Designing a nanobody against an anti-sigma factor antagonist

A tyrosine stands out at this site, sitting on a loop with aspartates nearby and a largely hydrophobic helical surface next door. It belongs to our target, an anti-sigma factor antagonist from Fusobacteriota. Every structure and outcome you will meet here was predicted by a model, and none came from an experiment.

The target sequence: MLEKEIVNNRVIVSIDMDFTIQEARELKREMKIWEAEDIINVVLDMSRVKYIDSSAIGVLVTLLKYTKKQNGSLKLYSVGDDVMRILKLVNLVSFFDITDKLE

The starting nanobody: QVQLQESGGGLVQAGGSLRLSCAASGSTLRGYIAGWYRQAPGKEREQVAGILDTGIALYADSVKGRFTISRDNDTVYLQMNSLKPEDTAVYYCAAIRLNRSTRKVGELYWGQGTQVTVSS

Residues are numbered sequentially along each chain, without an antibody numbering scheme. At the outset, the binder's CDR3 lay across target Y51 and I86, its CDR2 reached S54, V90 and L92, and its framework met K88 and L89. Each round was compared with the template, meaning the best design up to that point.

Round 1. We began with G35S, N99Q, R103K and K104V together, and predicted binding deteriorated. Binder Q99 gained a backbone hydrogen bond to target Y51, but K103 kept neither the arginine's salt bridge to target D18 nor its packing on Y51. The pose shifted, and framework Y37 lost its hydrogen bonds to the backbone of target K88 and L89. No single mutation could be blamed.

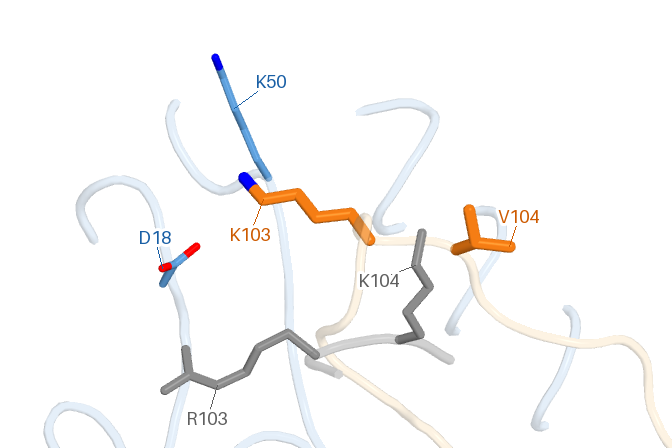
R103K and K104V near target D18 and K50, with the old binder laid onto the new pose, old side chains in gray, new ones in orange and target residues in blue. Only one of the repeated predictions is pictured each time, with dashes for its possible hydrogen bonds; the text follows the consensus of the predictions, so the two can differ.

Round 2. The thing to know about L58Y, in CDR2, is that it weakened the modelled interaction. The leucine had rested on target V90 and L92; the tyrosine hydrogen-bonded to the V90 backbone and lay against L92 and F95. As the binder moved, its I56 met target G58 and V61, but Y37 again lost its hold on the target backbone. The trade apparently did not pay.

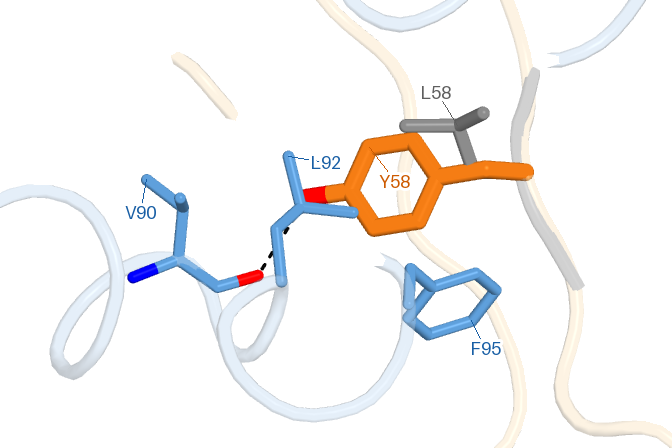
L58Y beside target V90, L92 and F95, with the old binder laid onto the new pose.

Round 3. Combining L58Y with R100S, S101R and R103K in CDR3 seemed to help predicted binding. Y58 behaved as in round 2, with a similar shift. Binder R100 had only grazed target Y51, whereas S100 hydrogen-bonded to target D53. K103 kept the D18 salt bridge and Y51 packing, and R101 found no lasting partner. Since L58Y alone had hurt, the CDR3 mutations as a group evidently tipped the balance. All four entered the template.

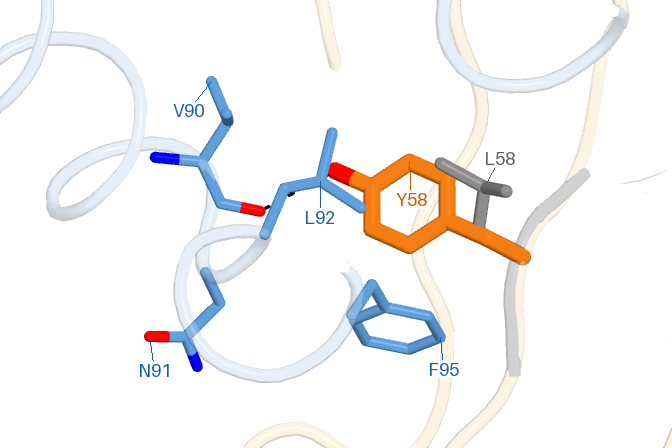
L58Y with target V90, N91, L92 and F95, the old binder laid onto the new pose.

Round 4. The consequence of N99R was weaker computed binding. Both residues hydrogen-bonded to target Y51 through the binder's backbone, and framework Q47 even added a bond to target N91. The contacts did not explain the loss, though a long, charged side chain may have suited this loop poorly.

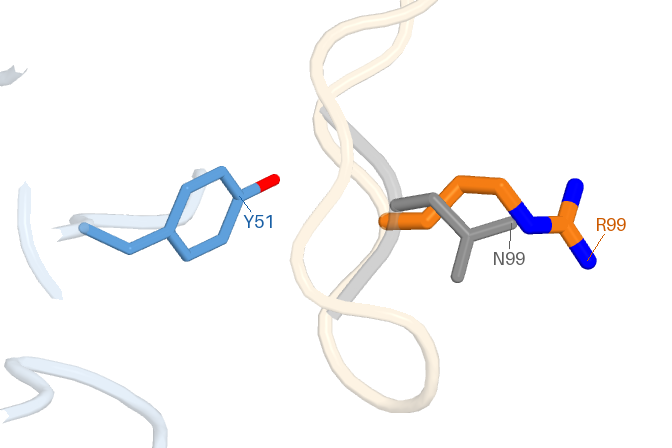
N99R next to target Y51.

Round 5. In simulations, the I96S variant was predicted to bind far less favorably than the template. The isoleucine, at the base of CDR3, had leaned on target L89; with serine, no reliable pose emerged. A small polar group probably could not replace that hydrophobic support.

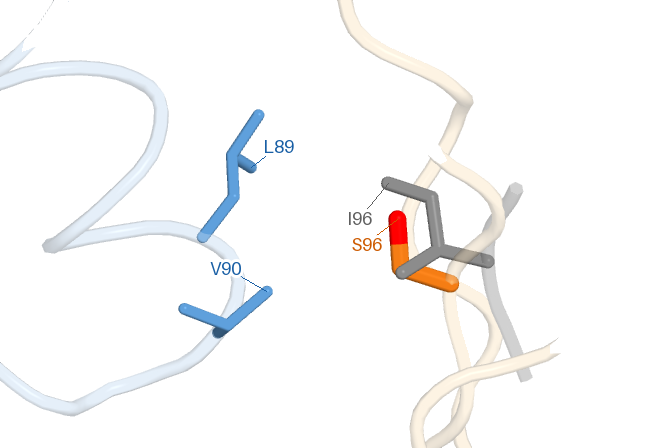
I96S near target L89 and V90.

Round 6. With Y58I, predicted binding deteriorated sharply. Isoleucine touched target V90 and L92 but gave up the hydrogen bond and the reach to F95. The binder regained its early Y37 bonds to the target backbone while losing the I56 contacts with target G58 and V61, suggesting that the tyrosine had been holding the newer pose.

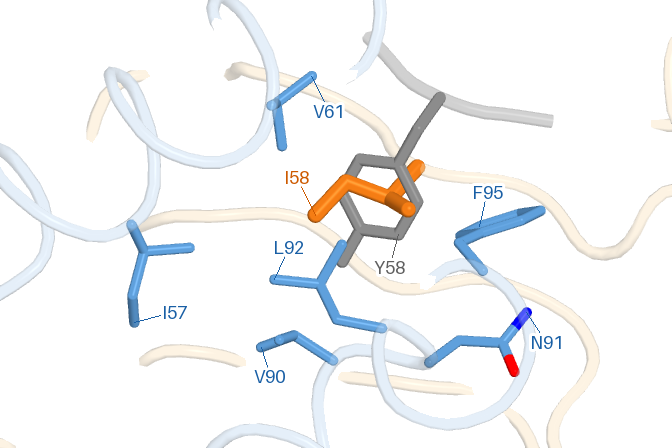
Y58I among target V61, V90, L92 and F95.

Round 7. Next door, Y59L weakened the modelled interaction. Either residue merely brushed target F95, and contacts were actually gained elsewhere, with target K65, V90 and N91. The interface offered no clear explanation.

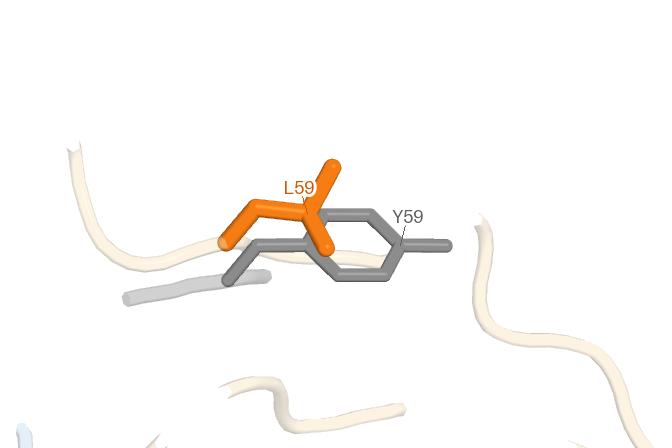
Y59L, with no target residue close enough to be drawn.

Round 8. The L98S mutation seemed to hurt predicted binding. This CDR3 leucine had nestled against target D53 and I86. Serine traded that for a hydrogen bond to the backbone of target I52, and the pose moved, pulling binder I33 off target S54 and V90. The new bond was presumably poor compensation for the lost packing.

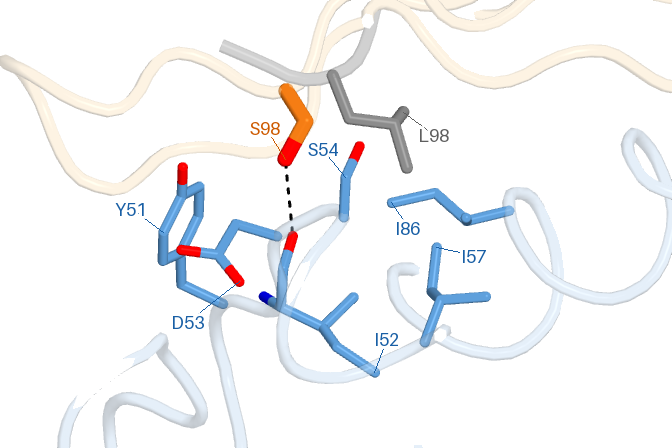
L98S with target I52, D53 and I86.

Round 9. The consequence of the reversal K103R was weaker computed binding. Both side chains lay against target D18 and Y51 and formed the salt bridge to D18. Lysine was therefore preferred in this template, for reasons the contacts did not reveal.

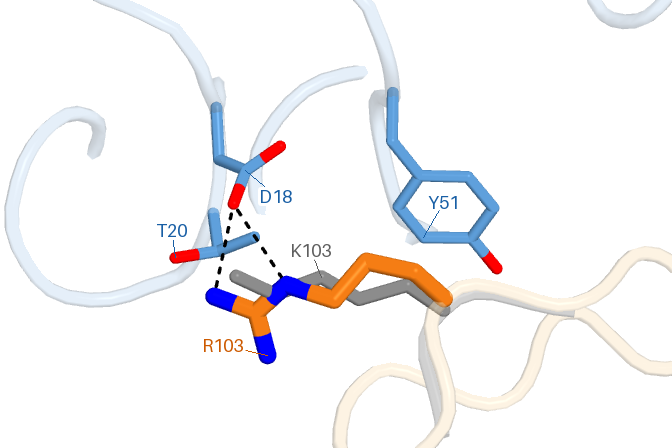
K103R beside target D18, T20 and Y51.

Round 10. In simulations, the N99S variant was predicted to bind more favorably than the template. Its backbone hydrogen bond to target Y51 was unchanged, so the contacts gave no reason. Taken with round 4, the result hinted that a small side chain let the loop sit more comfortably. S99 was carried forward.

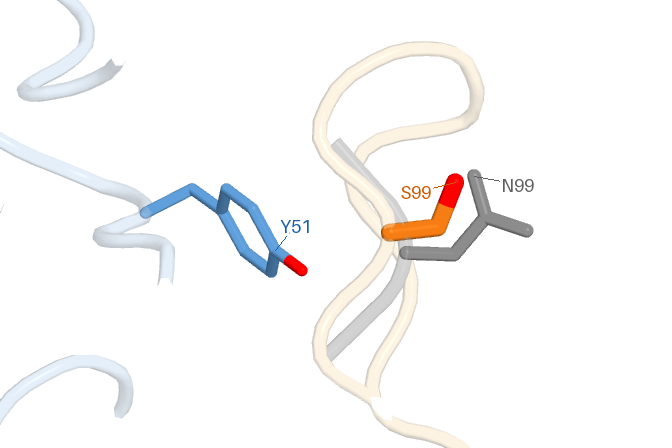
N99S next to target Y51.

Round 11. With L98K, predicted binding deteriorated severely. Where leucine had fitted against target D53 and I86, lysine left the complex without a dependable pose. A nearby aspartate might look inviting, but the charge was probably unwelcome beside the nonpolar I86.

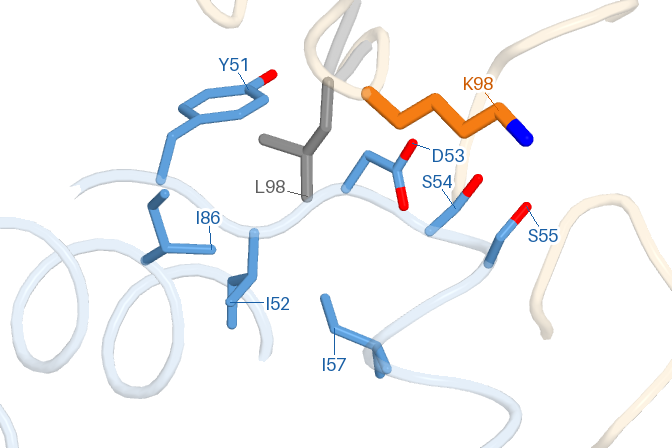
L98K, laid onto the template's pose, near target D53 and I86.

Round 12. Together, A57M, I96L, L98Y and S100V greatly weakened the modelled interaction, and no pose could be trusted. In the template, binder A57 had only skimmed target K65, but I96 had covered L89, L98 had covered D53 and I86, and S100 had hydrogen-bonded to D53. Crowding or the lost hydroxyl could have mattered, but the effects could not be separated.

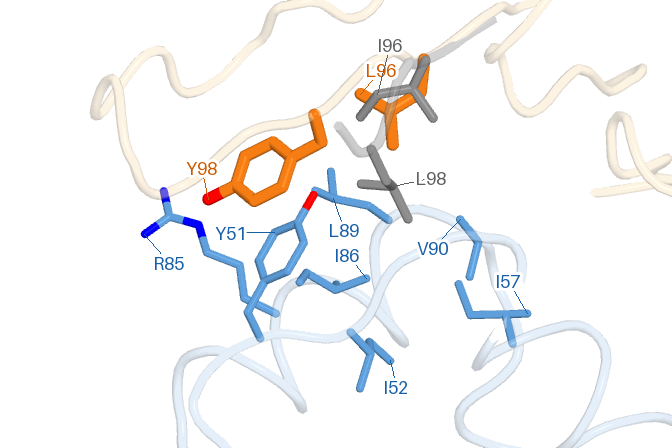
L98Y and I96L, laid onto the template's pose, near target Y51, I86 and L89.

Round 13. The binder's D53P mutation, in CDR2, seemed to help predicted binding. The aspartate had hydrogen-bonded to target S54, and proline simply rested against it. Proline may have stiffened the loop, or removing a negative charge near the target's own D53 may have outweighed the lost bond. P53 joined the template.

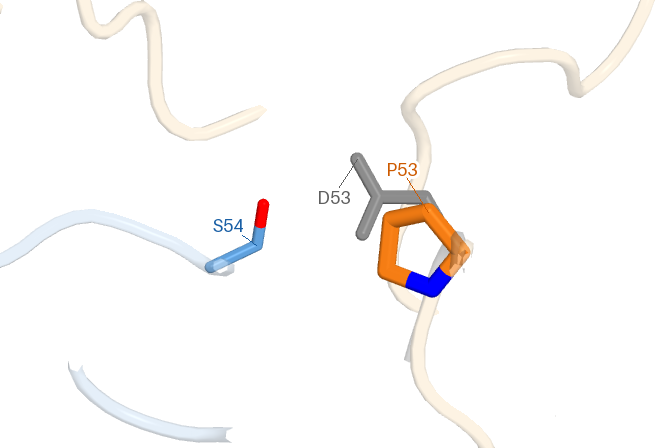
D53P against target S54.

Round 14. The consequence of Y58F was much weaker computed binding. The ring still lay on target L92 and F95, but without its hydroxyl it could not bond to the V90 backbone. Binder Q47 picked up a bond to that backbone, while Y37 lost one to target N91. So large a cost for one oxygen pointed to the hydroxyl as an anchor.

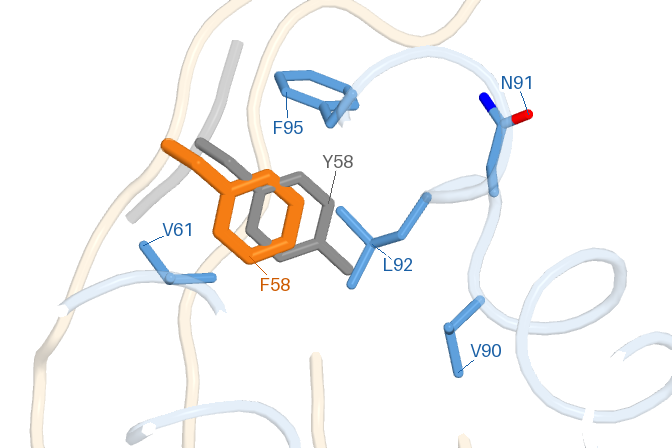
Y58F with target V90, N91, L92 and F95.

Round 15. In simulations, the Y58M variant was expected to bind far less favorably than the template. Methionine settled on target V61, abandoning V90, L92 and F95. Hydrogen bonds from binder Y37 to target N91 and from binder K104 to target Y51 also vanished. A flexible hydrophobic chain was apparently no substitute for tyrosine.

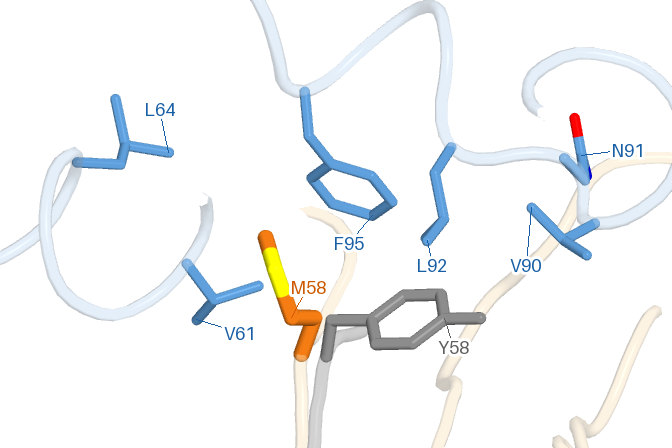
Y58M among target V61, V90, L92 and F95.

Round 16. With Y58L, predicted binding deteriorated steeply. Leucine touched target V61 and F95 but could not hydrogen-bond to V90; binder Y37 also lost its bond to target N91, and I56 left target G58. Recall that leucine had beaten tyrosine in round 2. The preference at this position evidently depended on the rest of the binder.

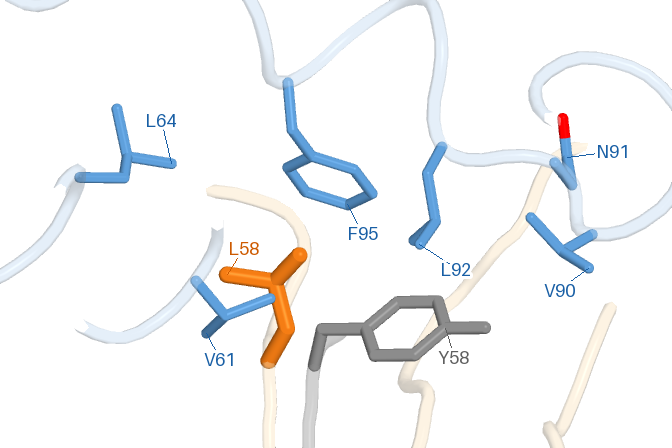
Y58L among target V61, V90, L92 and F95.

Round 17. The thing to know about A57V is that it weakened the modelled interaction. Alanine had hardly reached target K65, whereas the valine's backbone hydrogen-bonded to it. Binder Q47 gained a bond to the target V90 backbone, but Y37 lost its bond to N91, and that exchange may have been unfavorable.

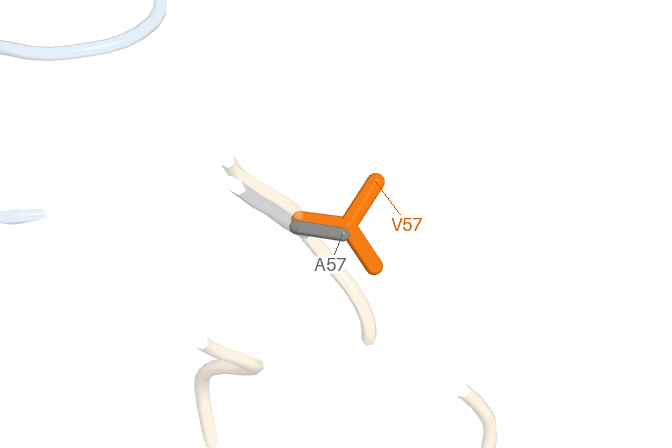
A57V, with no target residue close enough to be drawn.

The best design was the template from round 13, carrying D53P, L58Y, N99S, R100S, S101R and R103K. Its interface was modelled with confidence, and it was predicted to bind far better than the starting nanobody.

The final sequence: QVQLQESGGGLVQAGGSLRLSCAASGSTLRGYIAGWYRQAPGKEREQVAGILPTGIAYYADSVKGRFTISRDNDTVYLQMNSLKPEDTAVYYCAAIRLSSRTKKVGELYWGQGTQVTVSS

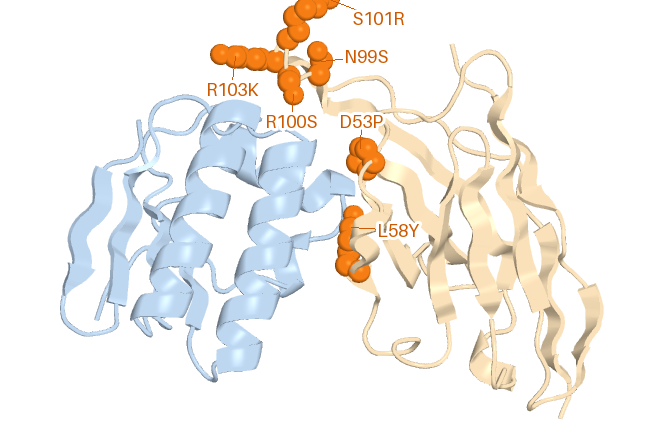
The whole final complex, with the target in pale blue, the binder in pale orange and the side chains that differ from the start as orange spheres.

So what did this target want? On its helical face, the predictions favored hydrophobic side chains, with binder I96 on target L89 and L98 against I86. Once CDR3 had been remodelled, they strongly favored tyrosine at binder position 58, its ring on target L92 and F95 and its hydroxyl reaching the V90 backbone. Binder I33, L52, I56 and V105 supplied further packing, and proline was preferred to aspartate against target S54.

Along the target's loops, the predictions favored a small serine at binder position 99, whose backbone bonded to Y51, and lysine at 103, paired with D18. The best design also offered S100 to target D53 and Y37 to N91, though neither was tested alone.

The predictions argued against serine at binder positions 96 or 98, lysine at 98, arginine at 99, valine at 57, leucine at 59, and giving up the hydroxyl at 58 in the final pose. Above all, they discouraged trading a well-fitted hydrophobic contact for a hydrogen bond without checking what else moved.